A lone arginine in a loop, lying among mostly greasy neighbors, is the most distinctive feature of this site. It belongs to a bacterial DUF3151 domain-containing protein, and the binder facing it is a nanobody.

Target sequence: MAKDPSDVSAPDQENAGEGVVLADSSVISALSAQGREHFNDVAKDHLNSPLVWALLAEGALLTGSESSDMAAYSYASTGVFLGRQLLEEAGWEPGDTLLWQHLPNQGLIRAMRARAQAARRLGAEEESTQLWADLEELCPDLPQ

Starting nanobody: EVQLVESGGGLVQAGGSLRLSCVASGITLSNFGVAWYRQPPGNERDWVATISGDSTSYADSVKGRFTVSRDNAKNTLYLQMNSLEPEDTATYYCWDELQGIWGQGTLVTVSS

This is the structural model for those sequences.
Amino acid sequence: MAKDPSDVSAPDQENAGEGVVLADSSVISALSAQGREHFNDVAKDHLNSPLVWALLAEGALLTGSESSDMAAYSYASTGVFLGRQLLEEAGWEPGDTLLWQHLPNQGLIRAMRARAQAARRLGAEEESTQLWADLEELCPDLPQ
Amino acid sequence: EVQLVESGGGLVQAGGSLRLSCVASGITLSNFGVAWYRQPPGNERDWVATISGDSTSYADSVKGRFTVSRDNAKNTLYLQMNSLEPEDTATYYCWDELQGIWGQGTLVTVSS
């Protein structure tokens, strides 16, 4: 019981409307500059980026085999782990949003979505449902 | 306000041509990779073509018949489809991989 359940007073003035922004910008600049064919070279220099792992997970989901769905789950789980570290470093607190419109936030968001998709394909329906619910709460501007 | 909107789909006879457009608003199409996918009725979404910088690549089933291009001034991705076959019948989607956004799709129906 680390948190007092009665401590529900909202911070009235910070993070209203904008949410936090994660420190995942450098990989985006590198990917944009070098293009898709150089993904592996960029990724090797940004292994701590949730976006790198989200992109790998999404690619595996688009391949669509059972073995690639397992890979997608693993890649997505790595992205979620790394993204949660960035979320904590950004000072995120329960109730804050993580907006899709801020491109550096997408690594964690897409990793969570890819993990939910992979989990569903692999028969982990309850995990998938929970991840979607977490995403809808975290990211109100998530595209369809 | 961020969206990709496909257009140019419709009914066409086998052997015919169509040009699809995908206009981005609220974002600039990335140089990393923008692509066309298609979903035939009752089937999974299949990759069709990708443009990344000046490089293009194509699924084997469309090579020589389809051409992907982009116009950065208009923030638009194109797919020129020639020599259409009934097997090309699908909803066509554009995808910006770096920015993680799909379009809504445009239906192409190729009649025999």

Residues are counted straight along each chain, not by an antibody numbering scheme. All structures and outcomes here are computed: a structure prediction model's interface score, not a laboratory test, settles every comparison.

The arginine is the target's R36, flanked by G35 and E37. Around it lie helix residues, including L31, F39 and L55, with R110 further along. In the starting model, the nanobody meets R36 with three residues: F32 in CDR1, S52 in CDR2 and E97 in CDR3, the last through a salt bridge. L98 in CDR3 covers the target's I28, L31 and S32, while framework residues Y37 and W102 rest against its L62. This design is the first current lead.

### Step 1: positions 31 and 32

What happens when two CDR1 neighbors change together, N to K at position 31 and F to L at position 32? The double variant is far inferior by the score, so the current lead stays. In that lead, the binder's N31 only grazes the target's S32 and G35, while F32 lies against L31, G35, R36 and F39 and shares a backbone-to-backbone hydrogen bond with R36. In the variant, K31 makes light contact with the stretch from S32 to R36. L32 keeps the backbone bond, but its side chain now meets L55 instead. Losing the aromatic ring probably hurts, though this pair cannot show how much each substitution contributes.

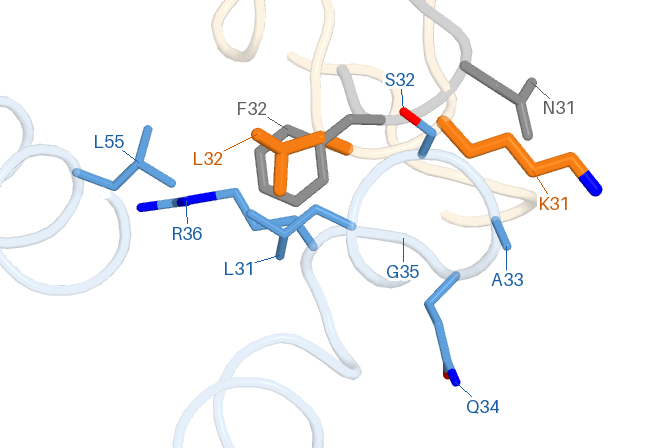
F to L at position 32 and N to K at position 31, with the old side chains in gray, the new ones in orange and target residues including L31, G35, R36 and L55 in blue. These views use one predicted model apiece and draw its polar contacts as dashes; some don't hold up in repeat predictions, and the text doesn't count them.

### Step 2: position 32

Does F to L at position 32 fare differently on its own? By the score it is again far inferior, and the current lead is kept. F32 had its ring against the target's L31, G35, R36 and F39; for L32 the model offers no contacts that can be trusted. With nothing else altered, this substitution is enough for a large predicted loss. Leucine is greasy too, so the likely lack is the broad, flat face of an aromatic ring.

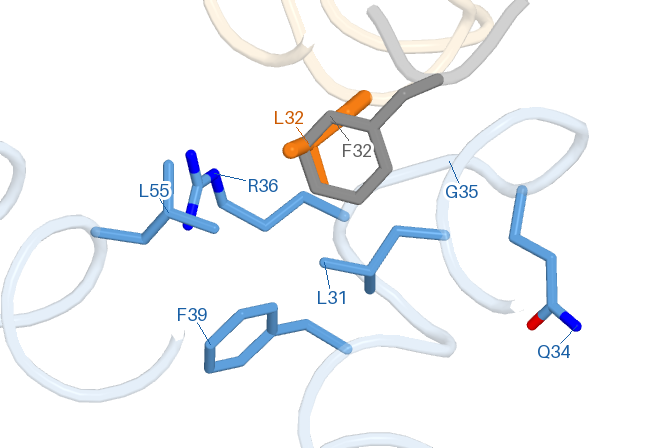
F to L at position 32, shown with target residues L31, Q34, G35, R36, F39 and L55.

### Step 3: positions 52 and 100

Can the binder take S to R at position 52 in CDR2 along with G to D at position 100 in CDR3? The score places this pair far below the current lead, which remains in place. Before the change, the side chain of S52 hydrogen-bonds to the backbone of the target's R36 and rests against that residue, and G100 lightly meets the target's W100, Q106 and R110. Afterwards neither position is placed reliably. A long, positive side chain seems a poor replacement for a small hydroxyl beside R36, but the share owed to D100 is unknown.

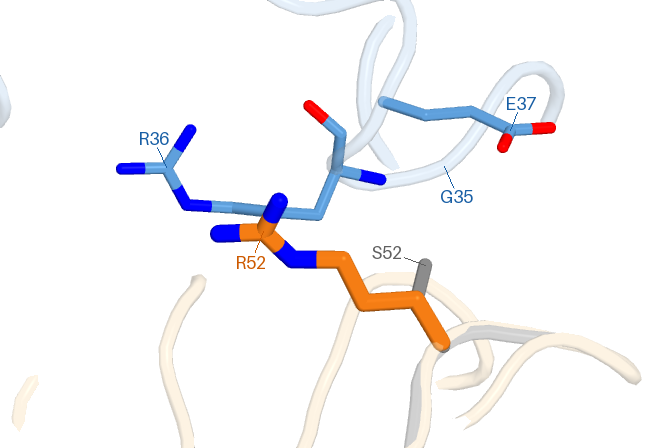
S to R at position 52, laid onto the earlier design's pose, with target residues G35, R36 and E37.

### Step 4: position 98

Would a larger greasy side chain serve better in CDR3, with L to F at position 98? It is far inferior by the score, and the current lead is unchanged. Yet the contacts at this position look the same: both L98 and F98 sit against the target's I28, L31 and S32, and both hydrogen-bond through their backbone to R110. The visible loss is next door, where the binder's Q99 gives up its backbone hydrogen bond to Q106. Perhaps the bulkier ring disturbs the loop, but so small a change in contacts does not fully explain so large a drop.

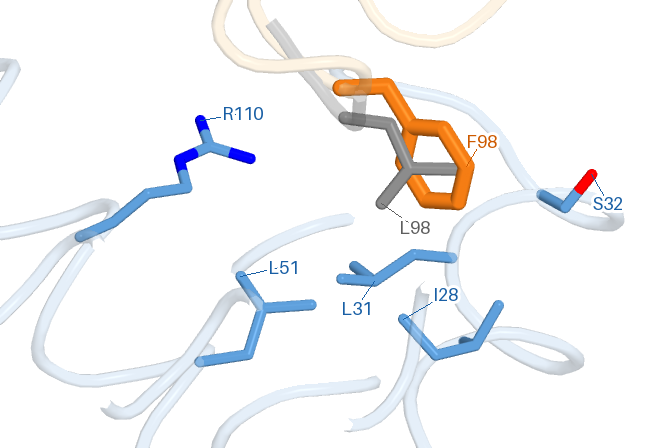
L to F at position 98, among target residues I28, L31, S32, L51 and R110.

### Step 5: positions 95 and 99

What if CDR3 changes at W to D at position 95 and Q to S at position 99? Together they are far inferior by the score, leaving the current lead as it was. W95 had only slight contact with the target's E58 and R110, while Q99 used its backbone to hydrogen-bond to Q106. In the variant, neither residue has a dependable placement. Serine has a backbone as well, so the bond to Q106 is not ruled out in principle. Trading a large aromatic for a small charged residue may be the harsher change, but the pair leaves that open.

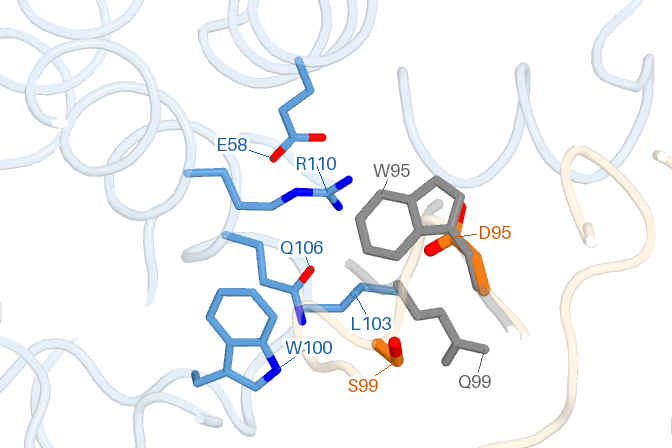
W to D at position 95 and Q to S at position 99, laid onto the earlier design's pose, near target residues E58, W100, L103, Q106 and R110.

### Step 6: positions 32 and 55

How does the binder respond to F to Y at position 32 combined with S to R at position 55 in CDR2? This pair is superior by the score, so both substitutions carry forward into a new current lead. Y32 retains the contacts with the target's L31, G35 and R36 and the backbone bond to R36, though it no longer reaches F39. At position 55, serine merely brushed E37, whereas R55 lies against it and forms a salt bridge. That pairing of opposite charges may help, but the gain belongs to the pair.

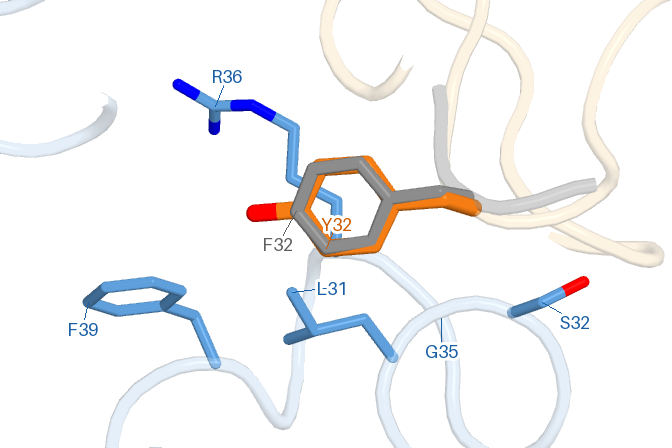
F to Y at position 32, with target residues L31, S32, G35, R36 and F39.

### Step 7: positions 32 and 100

Is a tyrosine needed in CDR1, or will Y to T at position 32 do, here joined by G to S at position 100? The combination is far inferior by the score, and the current lead holds. Y32 had been lying over the target's L31, G35 and R36 while bonding to R36 through the backbone. G100 had light contact with W100, Q106, R110 and R113. Neither replacement is modelled with confidence. Threonine is small and has no ring to cover that patch, a plausible cause, although S100 cannot be cleared.

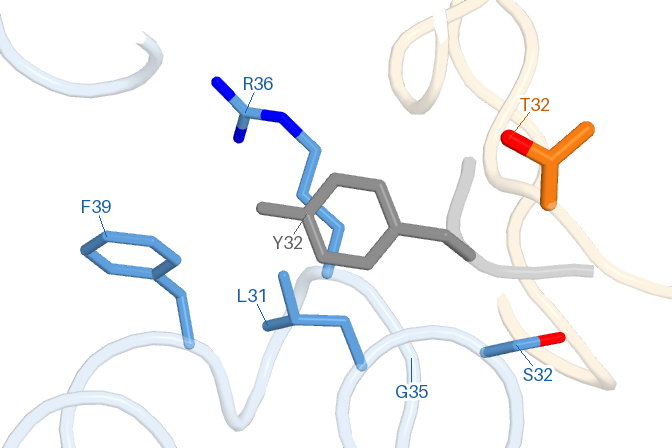
Y to T at position 32, laid onto the earlier design's pose, with target residues L31, S32, G35, R36 and F39.

### Step 8: position 32

Now that R55 is in place, can the binder tolerate Y to L at position 32? By the score the variant is far inferior, and the current lead survives. Y32's contacts with the target's L31, G35 and R36, along with its backbone bond to R36, give way to a leucine with no trustworthy placement. This is a single substitution, so the predicted loss belongs to it. As with phenylalanine earlier, the missing aromatic ring is the likeliest reason.

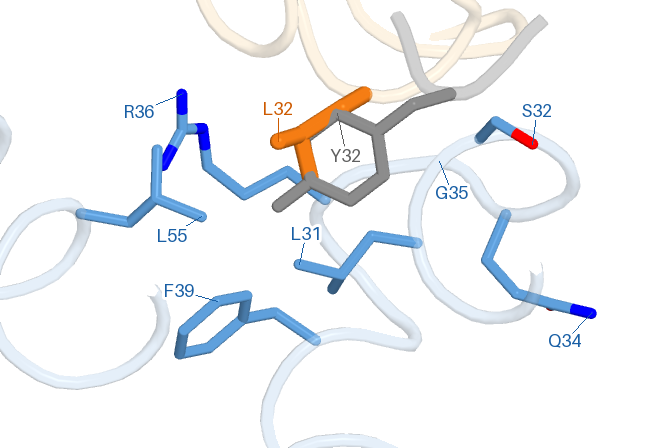
Y to L at position 32, near target residues including L31, G35, R36, F39 and L55.

### Step 9: positions 98 and 100

What follows from L to W at position 98 with G to V at position 100? A far inferior result by the score, and no change to the current lead. L98 had been seated against the target's L31 and S32, with its backbone bonded to R110; G100 made only faint contact with W100, Q106, R110 and R113. Both contact sets lose their reliable placement. Each new side chain is bulkier than the old, so crowding is a reasonable guess, but the two effects cannot be separated.

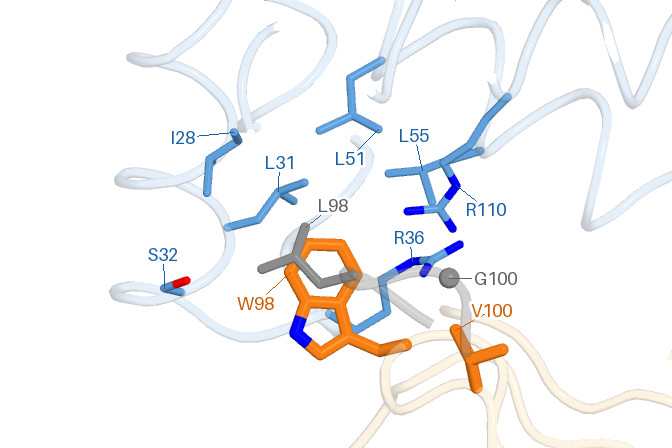
L to W at position 98 and G to V at position 100, with target residues including I28, L31, S32, L55 and R110.

### Step 10: positions 31 and 52

Could greasier loops help, with N to V at position 31 and S to L at position 52? Judged by the score, this version is far inferior, so the current lead continues. N31 had slight contact with the target's S32 and G35, and the S52 side chain held a hydrogen bond to the backbone of R36. The model settles on no firm contacts for V31 or L52. Leucine cannot make a side-chain hydrogen bond, which may explain part of the loss; V31's part is unresolved.

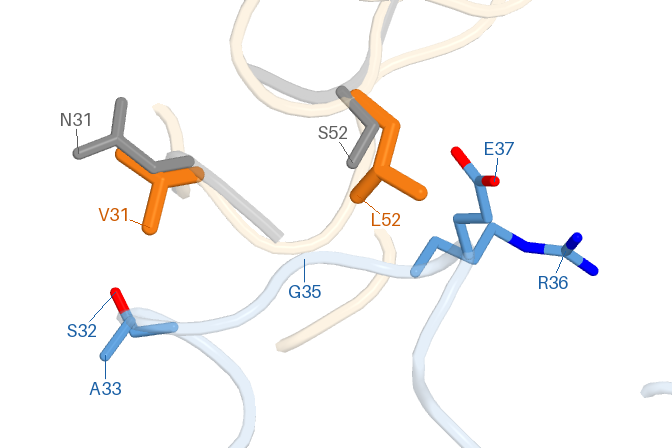
S to L at position 52 and N to V at position 31, laid onto the earlier design's pose, with target residues S32, A33, G35, R36 and E37.

### Step 11: position 98

If bulk is removed rather than added, with L to G at position 98, what does the prediction say? The variant is far inferior by the score, and the current lead stays put. L98's side chain had covered the target's L31 and S32 while its backbone bonded to R110. Glycine has no side chain to offer L31, and no confident contact remains. Since this is the only substitution, the large predicted loss is its own, probably through the missing greasy surface.

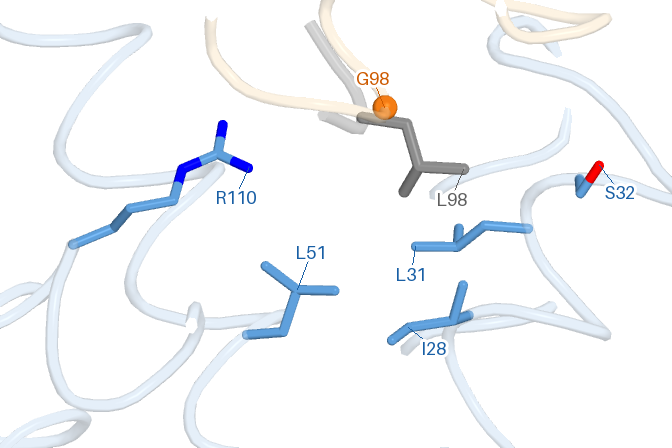
L to G at position 98, laid onto the earlier design's pose, with target residues I28, L31, S32, L51 and R110.

### Step 12: positions 55 and 97

Do the binder's charged residues matter when R to N at position 55 is paired with E to W at position 97? The double variant is far inferior by the score; the current lead remains. R55 had a salt bridge with the target's E37. E97 had one with R36, as well as contact with L55 and a backbone hydrogen bond to R110. After the change, neither position has contacts worth trusting. Losing the negative charge opposite R36 is a plausible cause, but the pair does not isolate it.

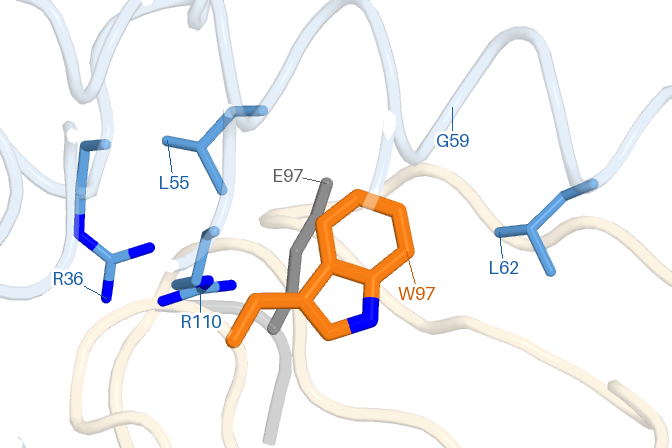
E to W at position 97, with target residues R36, L55, G59, L62 and R110.

### Step 13: position 31

What does N to D at position 31 do by itself? It is superior by the score, so D31 joins the current lead. The contacts give little hint of why: N31 lightly met the target's S32 and G35, while D31 lightly meets S32 alone. The substitution adds a negative charge, but no new charge pair appears at the interface, so the cause of the predicted gain stays open.

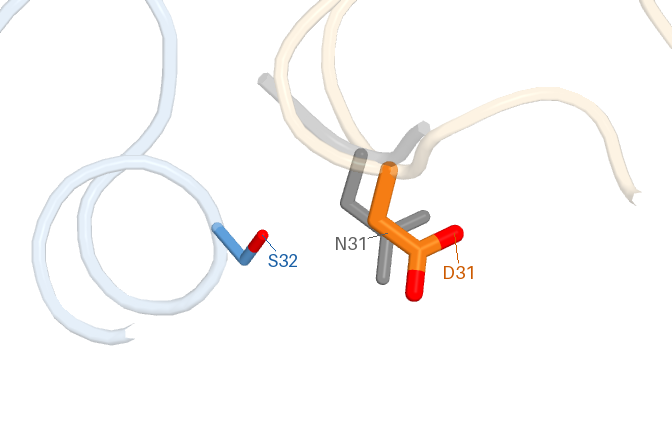
N to D at position 31, beside the target's S32.

### Step 14: positions 50 and 55

Can the binder give up its arginine in CDR2, with R to F at position 55 alongside T to N at position 50? This pair is superior by the score, and N50 and F55 both enter the current lead. Position 50 has only slight contact with the target's R36 before and after. R55 had both side-chain contact and a salt bridge with E37; F55 keeps the contact and drops the salt bridge. A phenylalanine's broad surface may make up for the lost charge pair, but the contacts do not account for the improvement or divide it between the two.

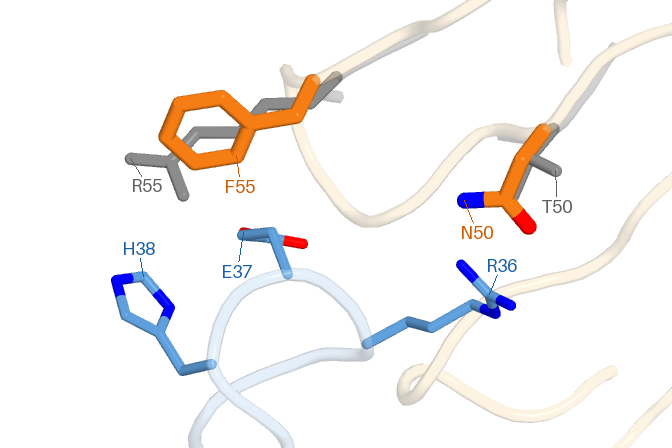
R to F at position 55 and T to N at position 50, with target residues R36, E37 and H38.

### Step 15: positions 52 and 100

If a new acid reaches the target's arginines, does that pay for a lost serine, with S to G at position 52 and G to D at position 100? By the score the answer is far inferior, and the current lead is retained. S52's side chain had hydrogen-bonded to the backbone of R36 and also to E37; G52 has no stable contact with the target. D100 does gain salt bridges with R110 and R113 and lies against W100 and R110, but it also sits near the like-charged E58, and the whole pose shifts. The new salt bridges evidently do not compensate in the prediction, perhaps because glycine has no side chain to replace serine's bonds.

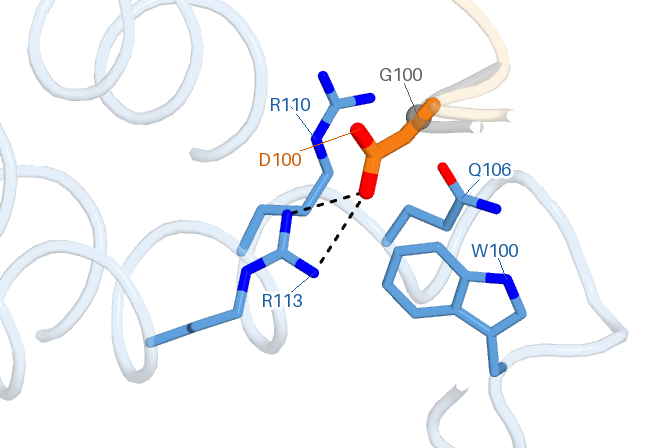
G to D at position 100, with target residues W100, Q106, R110 and R113.

### Step 16: positions 32 and 52

How do Y to T at position 32 and S to P at position 52 behave as a pair? They are far inferior by the score, so the current lead is untouched. Y32 had covered the target's L31, G35 and R36 and bonded to R36 through the backbone, while S52's side chain bonded to the R36 backbone and to E37. Neither T32 nor P52 is placed with any certainty. The pair removes both an aromatic ring and a hydroxyl that face R36, which could well explain the loss without saying which matters more.

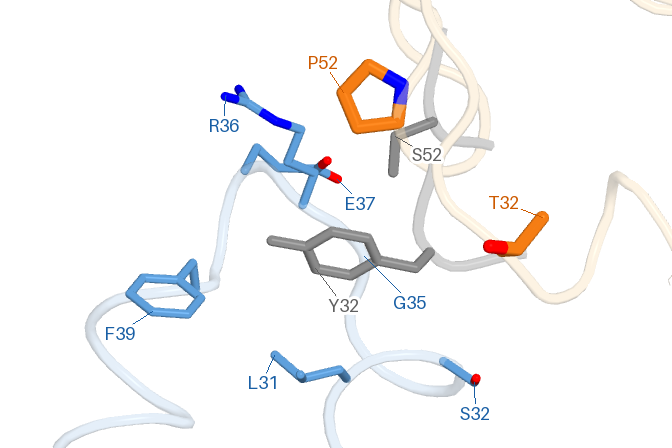
Y to T at position 32 and S to P at position 52, laid onto the earlier design's pose, with target residues including L31, G35, R36 and E37.

### Step 17: positions 55 and 100

Does the binder still need its ring in CDR2 if F to A at position 55 comes with G to S at position 100? The variant is inferior by the score, plainly rather than drastically, and the current lead stands. F55 had lain against the target's E37, which A55 scarcely reaches. S100 gains contact with W100 and R110 and a hydrogen bond to R113, yet the neighboring Q99 loses its backbone bond to Q106. Alanine's smaller surface may contribute, but S100 could be responsible too.

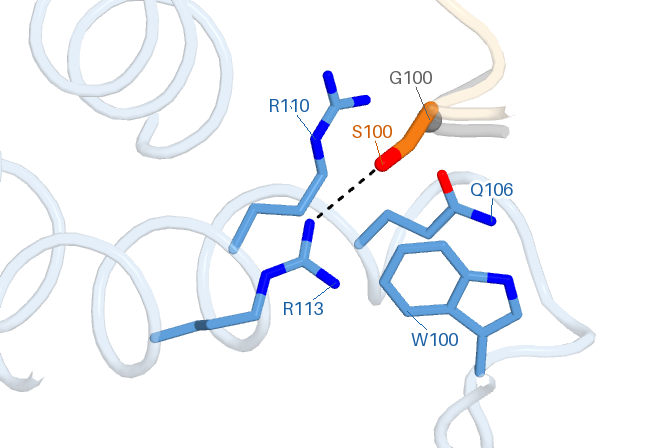
G to S at position 100, with target residues W100, Q106, R110 and R113.

### The resulting design

The best design overall is the lead formed at step 14. It differs from the start by N to D at position 31, F to Y at position 32, T to N at position 50 and S to F at position 55, and it is far superior to the start by the score.

Final nanobody: EVQLVESGGGLVQAGGSLRLSCVASGITLSDYGVAWYRQPPGNERDWVANISGDFTSYADSVKGRFTVSRDNAKNTLYLQMNSLEPEDTATYYCWDELQGIWGQGTLVTVSS

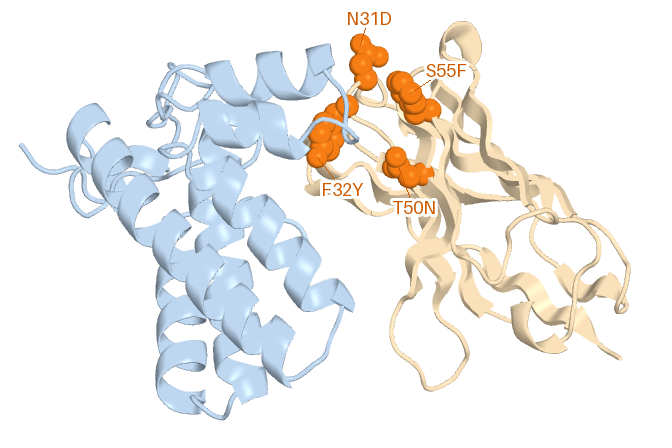
The whole final complex, with the target in pale blue, the binder in pale orange and the side chains that differ from the start as orange spheres.

### What this target wants from a binder

The predictions favor a binder built around the target's R36. Position 32 wants an aromatic ring: phenylalanine and tyrosine both appear in leads, leucine fails alone in two backgrounds, and threonine fails in two pairs. Position 52 favors serine, small and able to hydrogen-bond through its side chain. Arginine, leucine, glycine and proline all lose there, though always with a partner. Position 97 favors glutamate, whose negative charge meets R36; its one replacement, tryptophan, was also tested in a pair.

Beside these, position 98 wants a mid-sized greasy side chain. Phenylalanine and glycine each fail alone, so both extra bulk and missing bulk look costly. Position 55 does well with a side chain large enough to lie against the target's E37, either arginine or phenylalanine, while asparagine and alanine appear only in losing pairs. At position 31, aspartate is favored on its own, for reasons the contacts leave unclear.

Glycine is the safest choice at position 100, since aspartate, serine and valine all occur in losing pairs, even when they gain contacts. The backbone bond from Q99 to the target's Q106 also seems worth protecting, as it disappears in two of the losing variants. Y37, resting on the target's L62, was never varied, so its importance is untested. Above all, the predictions advise against trading the ring at 32 or the leucine at 98 for a new contact elsewhere.